The binder covered the exposed face of a helix, and the edge of a neighbouring strand, on the bacterial Stage V sporulation protein S. This surface combines small and hydrophobic residues with a border of charged ones. All structures were computed, and changes in binding reflect how a structure prediction model rated each variant's interface rather than any measurement.

Target: MDNEVLKVSGQSSPKLVAGAIASVVRRDGGVSVQAVGAGAVNQAVKAIAIARDYVAPNGIDLVSMPAFFKIDTDDGIKTGIRFFLEPRAPQP

Starting minibinder, 65 residues: DKIDFSKMSRKELIDAFAEAFGYLYDYFDKIGNEEKMALYADYAVRVINGTMSREEFIKLLERMQ

This is the structural model for those sequences.
């Protein structure tokens, strides 16, 4: 379930992140995407949307579940969003 | 002919990687090379997460040519 975590920033390319999502999902059957802050969340959501297009030809219907998570930093505890991505059961 | 990656910014290196990765991954998928597919998935993770040094990144891009 939580094998790989992709750490997305507000400067990340959604297309590259989507390619990484697709590759890891095909390899491992799932991936997590981590984003802290509004800009990073924006890029993560865009990447997930693009990744759905990348994996659809493989018969993968990629779904995501966002959850809050806490990170200890030098400036204190920050709240981010982690997206858990995995295939929904294929439809015949 | 050959691209000199040593003069590129990190953003340019990432863009070059993104382009080459798409073509190579599709190629390895087409010929059934699961080992290379897994290897390049790992490389993509490291590029995204920033856990690859500039020297390692350039060497990777040179191999992808």

At the start, binder helix 1 placed F17 and A18 on target L16, F21 on target G19 and Y25 on target S23, while D29 formed a salt bridge with target R26. In helix 2, A38, A41, A44 and V45 together covered target R27, S23, A20, E4 and L6. Binder I48 sat among target L6, L16 and V17, and binder N49 hydrogen-bonded to the strand's backbone. All substitutions were in the binder, and each design was made from, and compared with, the best design so far.

K11→Q/I14→V/A18→S/A41→G improved predicted binding. Binder A41 had rested on target S23 and R27, whereas the glycine only grazed target G19, A20 and S23. The binder shifted: its F21 reached target K15, its Y25 moved to target G19 and Y54, and its D29 lost the salt bridge. Removing a methyl group may have let the helices settle differently, but no substitution was tested alone. All four were carried forward.

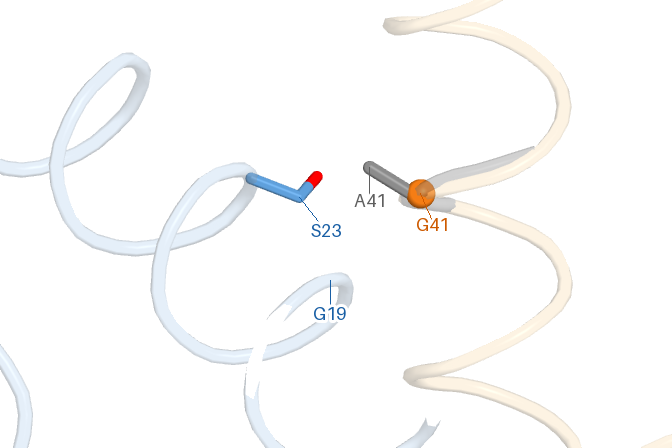
A41→G near target G19 and S23, with the old binder laid onto the new pose, the old side chain in gray, the new residue in orange and target residues in blue. In every panel, a dashed line is a polar contact in that particular model; the description keeps to bonds found in a majority of the models.

F17→R/D26→R/D29→N/I48→F was predicted to destabilize the complex severely, and the binder could not be placed reliably. Binder D26 had formed a salt bridge with target K15 and a hydrogen bond with target Y54. Arginine there might repel the lysine, while binder R17 would bring charge to the hydrophobic target L16.

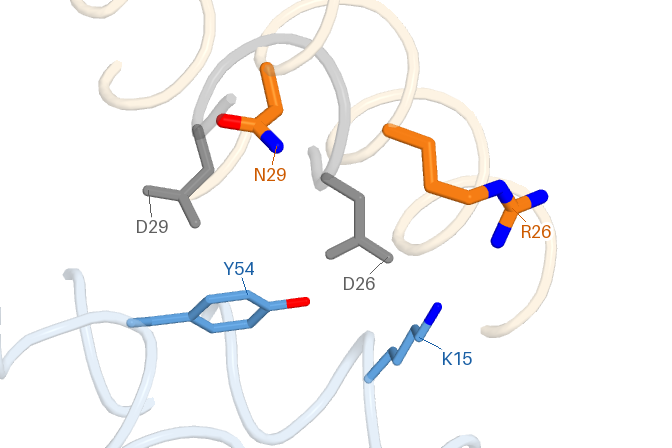
D26→R/D29→N laid onto the earlier pose, beside target K15 and Y54.

G22→S/I48→E greatly underperformed in silico, with no dependable binding mode. Glutamate probably suited the nonpolar patch of target L6, L16 and V17 poorly, since burying a carboxylate costs it its water. The serine also added bulk close to target K15.

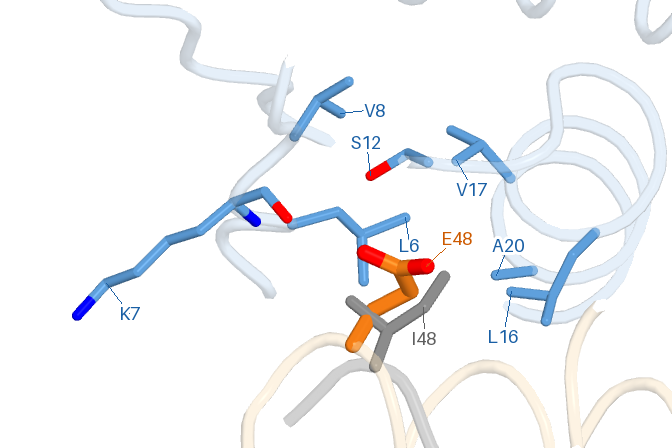
I48→E among target L6, L16 and V17.

F17→M/Y25→W/D42→N/I48→L was expected to be a much weaker binder. Its placement was too uncertain to show new contacts. One possible cause lay in helix 1, where Y25 had hydrogen-bonded to target R26 and lain against target G19 and Y54: tryptophan is larger and lacks the hydroxyl.

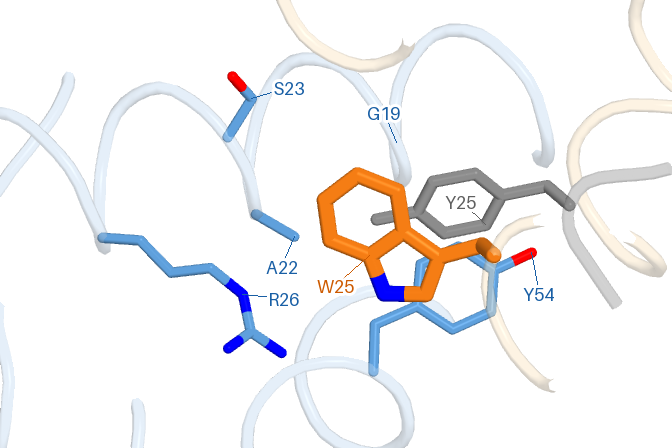
Y25→W with target G19, R26 and Y54.

With S18→L/D29→N, predicted binding fell sharply. Both new helix 1 residues made fuller contact, the leucine with target S13 and L16 and the asparagine with target Y54. However, binder F21 came away from target K15 and G19, suggesting that these local gains displaced a more valuable contact.

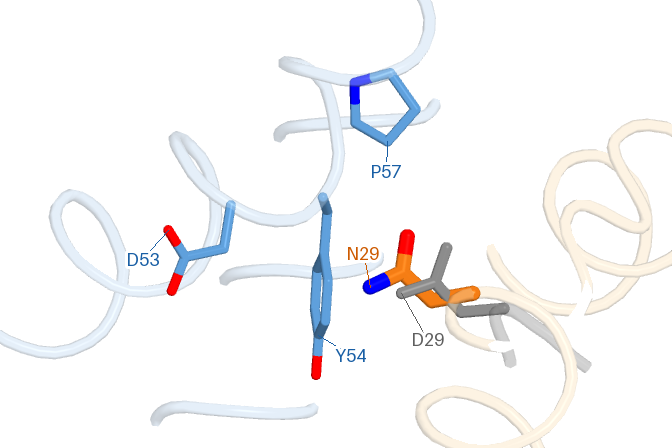
D29→N near target D53, Y54 and P57.

D29→I/S53→P was predicted to stabilize the complex. The aspartate had only brushed target Y54, whereas isoleucine packed against it, plausibly giving the aromatic ring a better nonpolar partner. Binder position 53, in a loop, made no lasting target contact before or after, although an indirect contribution from proline remained possible. Both substitutions were kept.

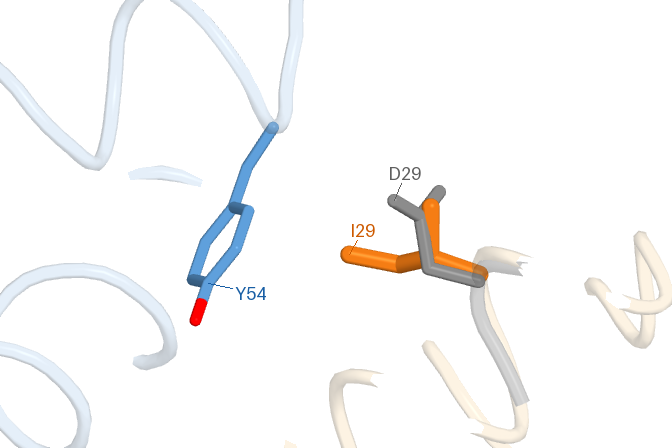
D29→I beside target Y54.

F21→Q/A44→Y greatly reduced predicted binding and left the binder's position unresolved. Binder F21 had spanned target K15, L16 and G19, and binder A44 had fitted against target L16 and A20. The design probably removed a useful ring from helix 1 while forcing one into a tight space on helix 2.

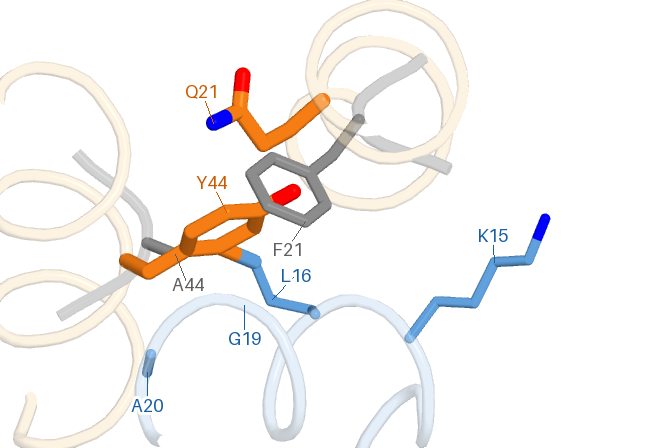
F21→Q/A44→Y with target K15, L16, G19 and A20.

Y25→W/G41→K underperformed by a wide margin in silico, and no credible complex emerged. Binder G41 had faced target G19, A20 and S23, where a long, charged lysine would probably struggle to fit. Losing the tyrosine's hydrogen bond to target R26 may have added to the cost.

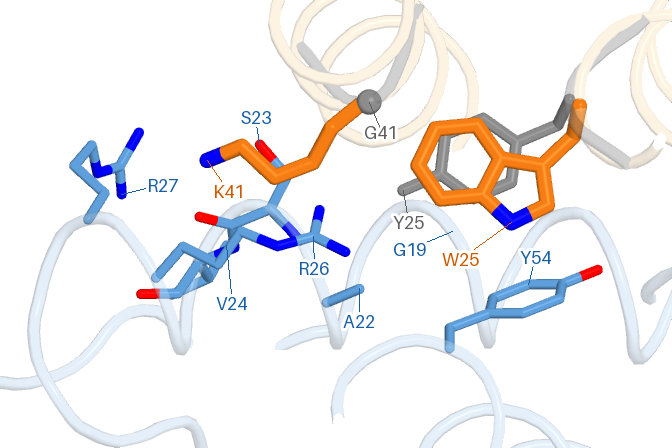
Y25→W/G41→K laid onto the earlier pose, near target G19, S23, R26 and Y54.

Y25→E/I29→L was expected to bind far more weakly. The glutamate still touched target Y54 but lacked the tyrosine's contacts with target G19 and R26, and the leucine left target Y54. Binder D26 also lost its hydrogen bond to that ring. Gains along the target strand apparently could not offset this loosening of helix 1.

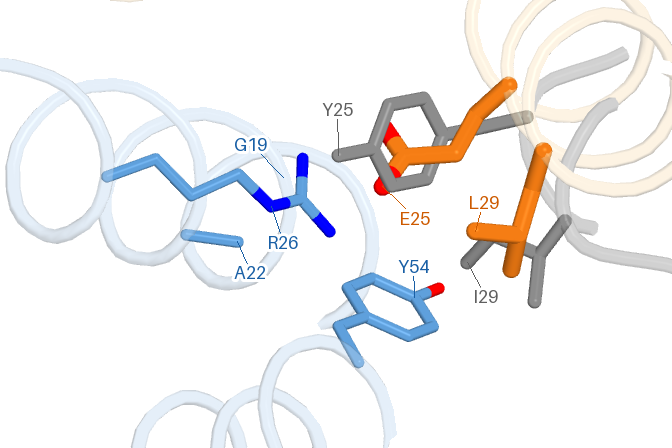
Y25→E/I29→L with target G19, R26 and Y54.

F21→R/G22→F/M37→S/V47→I was predicted to be strongly destabilizing. The arginine kept none of the phenylalanine's contacts with the target helix. Binder F22 leaned on target K15, but the salt bridge from binder D26 to that lysine disappeared, so a ring one position along seemed a poor replacement. The two helix 2 positions had little contact before or after.

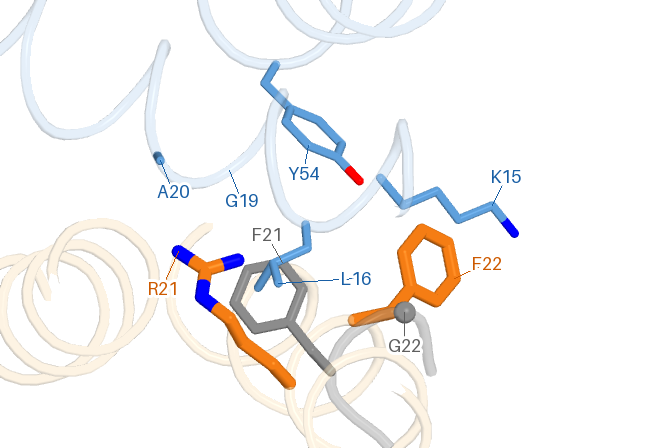
F21→R/G22→F near target K15, L16 and G19.

For M37→F/A44→R, predicted binding was much reduced, and the model found no trustworthy arrangement. Binder M37 had only skimmed target R26, whereas binder A44 sat directly on target L16 and A20. Arginine, like tyrosine before it, was probably too large there.

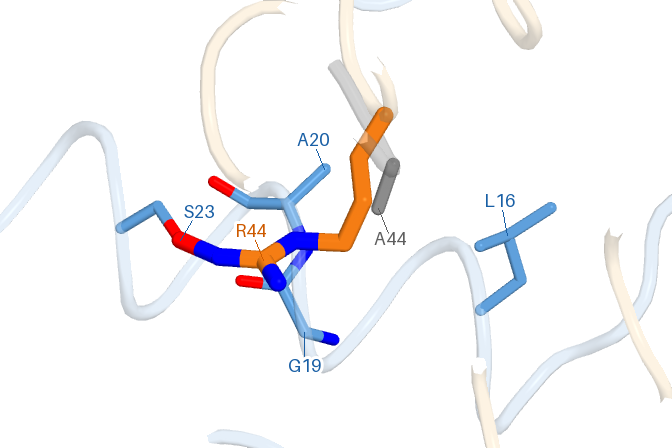
A44→R facing target L16, G19, A20 and S23.

F21→Y/A38→K/A44→Y/I48→K was expected to be a far weaker binder. Without a reliable structure, the cause could only be inferred. The design again enlarged binder position 44, and it put a charge where binder I48 had met the hydrophobic target L16 and V17.

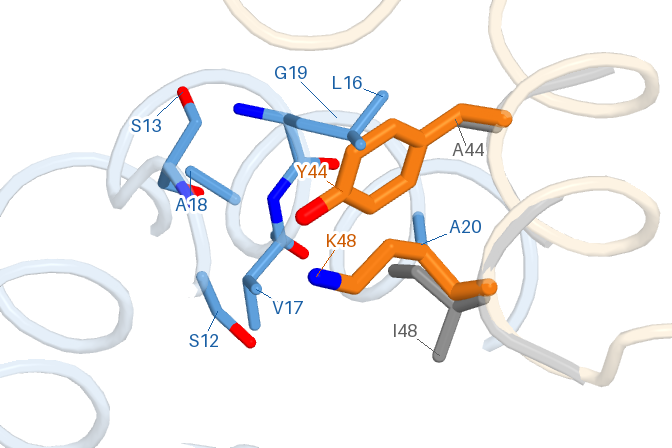
A44→Y/I48→K laid onto the earlier pose, with target L16, V17 and A20.

D42→A/V45→Y heavily underperformed in silico. The valine in helix 2 had rested on target A20; tyrosine also reached target L6 and V24 and hydrogen-bonded to target E4. Binder A42 added a backbone hydrogen bond with target S23. Yet binder Y25 left target G19, binder A44 left target L16, and binder N49 lost its bond to target E4, as though the large ring had levered the binder out of position.

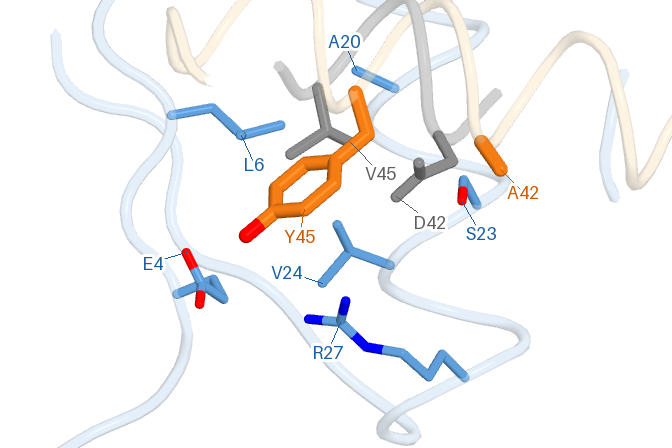
D42→A/V45→Y near target E4, L6, A20, S23 and V24.

V45→I/I48→Y sharply reduced predicted binding. The isoleucine added contact with target V24, and the tyrosine hydrogen-bonded to the backbone of target K7 but gave up target L16. In helix 1, Y25 lost target G19 and D26 lost its bond to target Y54. Extra bulk on helix 2 again seemed to disturb its neighbour.

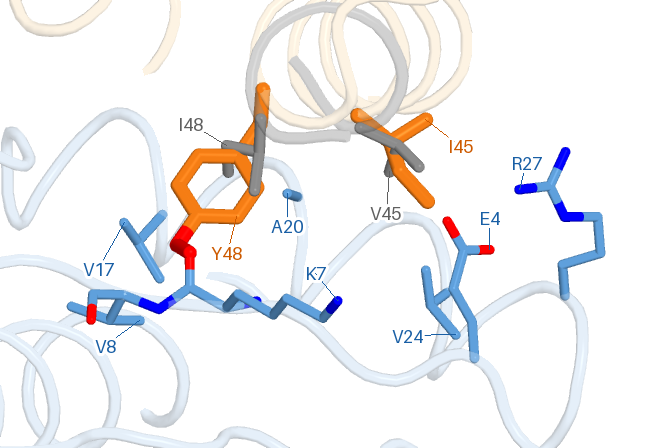
V45→I/I48→Y with target K7, V17, A20 and V24.

D42→A/I48→E was predicted to destabilize the complex considerably. Binder position 42 stayed in marginal contact with target S23. The glutamate found a hydrogen bond to target S12 and remained on target V17, but lost target L16. The polar bond probably did not repay the lost hydrophobic packing.

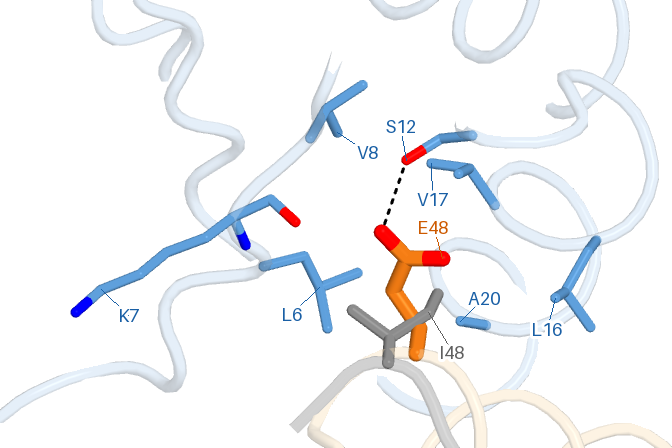
I48→E near target S12, L16 and V17.

D1→S/I48→V outperformed the best design so far in silico. Valine retained target L16 and V17 and added target L6, while binder V47 settled onto target L16. A shorter, still β-branched side chain may have let helix 2 sit more snugly. Binder position 1 had no persistent target contact, though its effect was not separated. Both substitutions were carried forward.

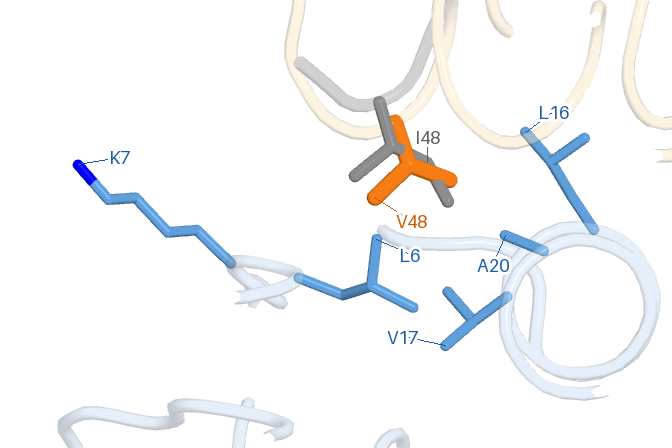
I48→V among target L6, L16 and V17.

Q11→L/G41→I was expected to bind much more weakly, and its binding mode was undefined. Binder Q11 had made only glancing contact with the target's own Q11. The likelier cause was isoleucine crowding target G19, A20 and S23, where glycine had allowed a close approach.

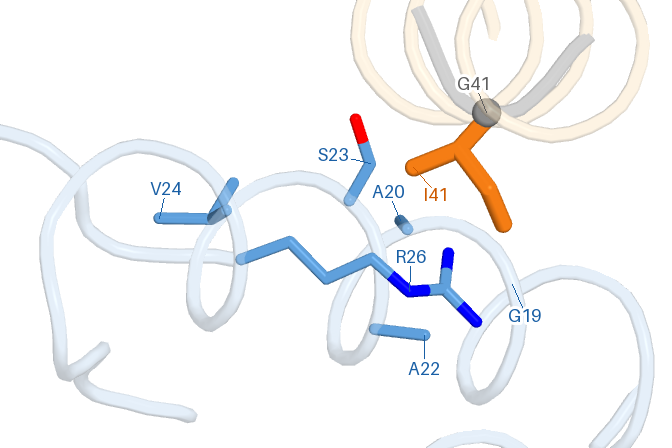
G41→I laid onto the earlier pose, against target G19, A20 and S23.

With F17→L/F21→Y, predicted binding dropped steeply. The leucine no longer reached target L16, and the tyrosine held that residue but lost target K15 and G19. Although both substitutions were conservative, this part of helix 1 appeared to depend on the reach and nonpolar shape of at least one phenylalanine.

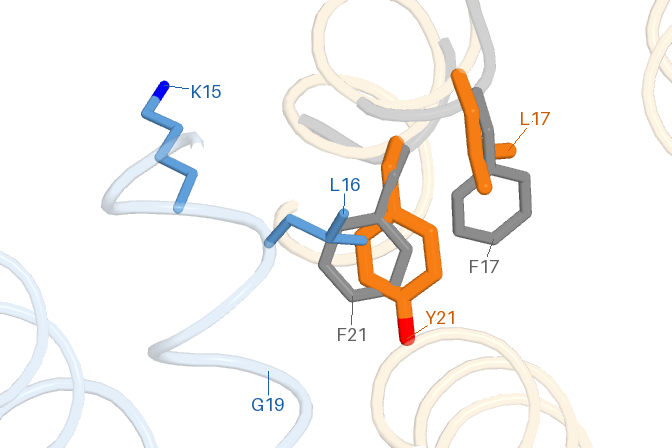
F17→L/F21→Y with target K15, L16 and G19.

Y25→I/V48→F greatly underperformed in silico. The phenylalanine extended the valine's contacts to target K7 and V8, but the isoleucine kept only target Y54, losing target G19 and R26. Binder D26 also lost its bond to target Y54, and binder A44 moved from target A20 to G19. Wider coverage of the strand apparently did not compensate.

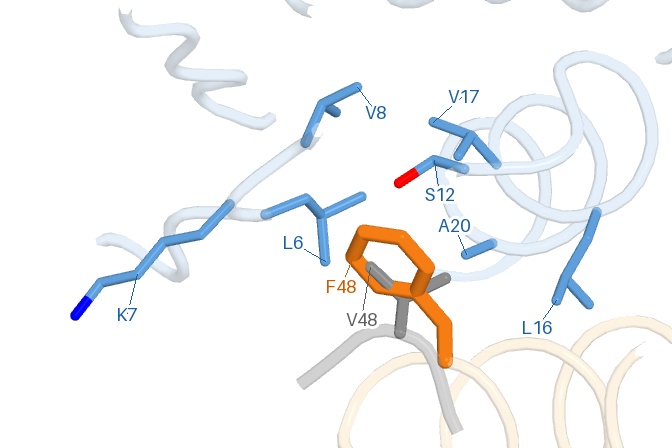
V48→F near target L6, K7, V8, L16 and V17.

The best design overall carried D1→S/K11→Q/I14→V/A18→S/D29→I/A41→G/I48→V/S53→P. It had a confidently modelled interface and was expected to be a far stronger binder than the starting design.

Final sequence: SKIDFSKMSRQELVDAFSEAFGYLYDYFIKIGNEEKMALYGDYAVRVVNGTMPREEFIKLLERMQ

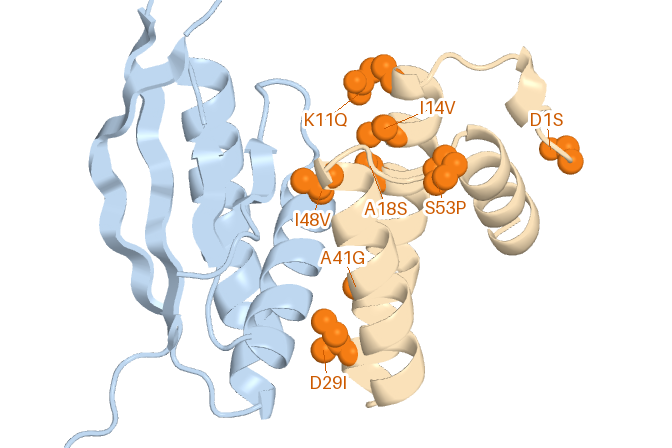
The whole final complex, with the target in pale blue, the binder in pale orange and side chains that differ from the start as orange spheres.

The predictions favored a binder that surrounded target L16 with hydrophobic residues and lay close over target G19 and A20. On helix 1, this meant phenylalanines at 17 and 21, a tyrosine at 25 linking target G19, R26 and Y54, an aspartate at 26 pairing with target K15, and an isoleucine at 29 against target Y54. On helix 2, they favored glycine at 41, alanine at 44 and compact valines at 45, 47 and 48, with binder N49 hydrogen-bonding to target E4. Because substitutions always came in groups, each preference remained an inference. The predictions argued against bulk at binder positions 41, 44 and 45, charged or aromatic residues at 48, and any new contact gained by pulling binder F21 or Y25 off the target helix.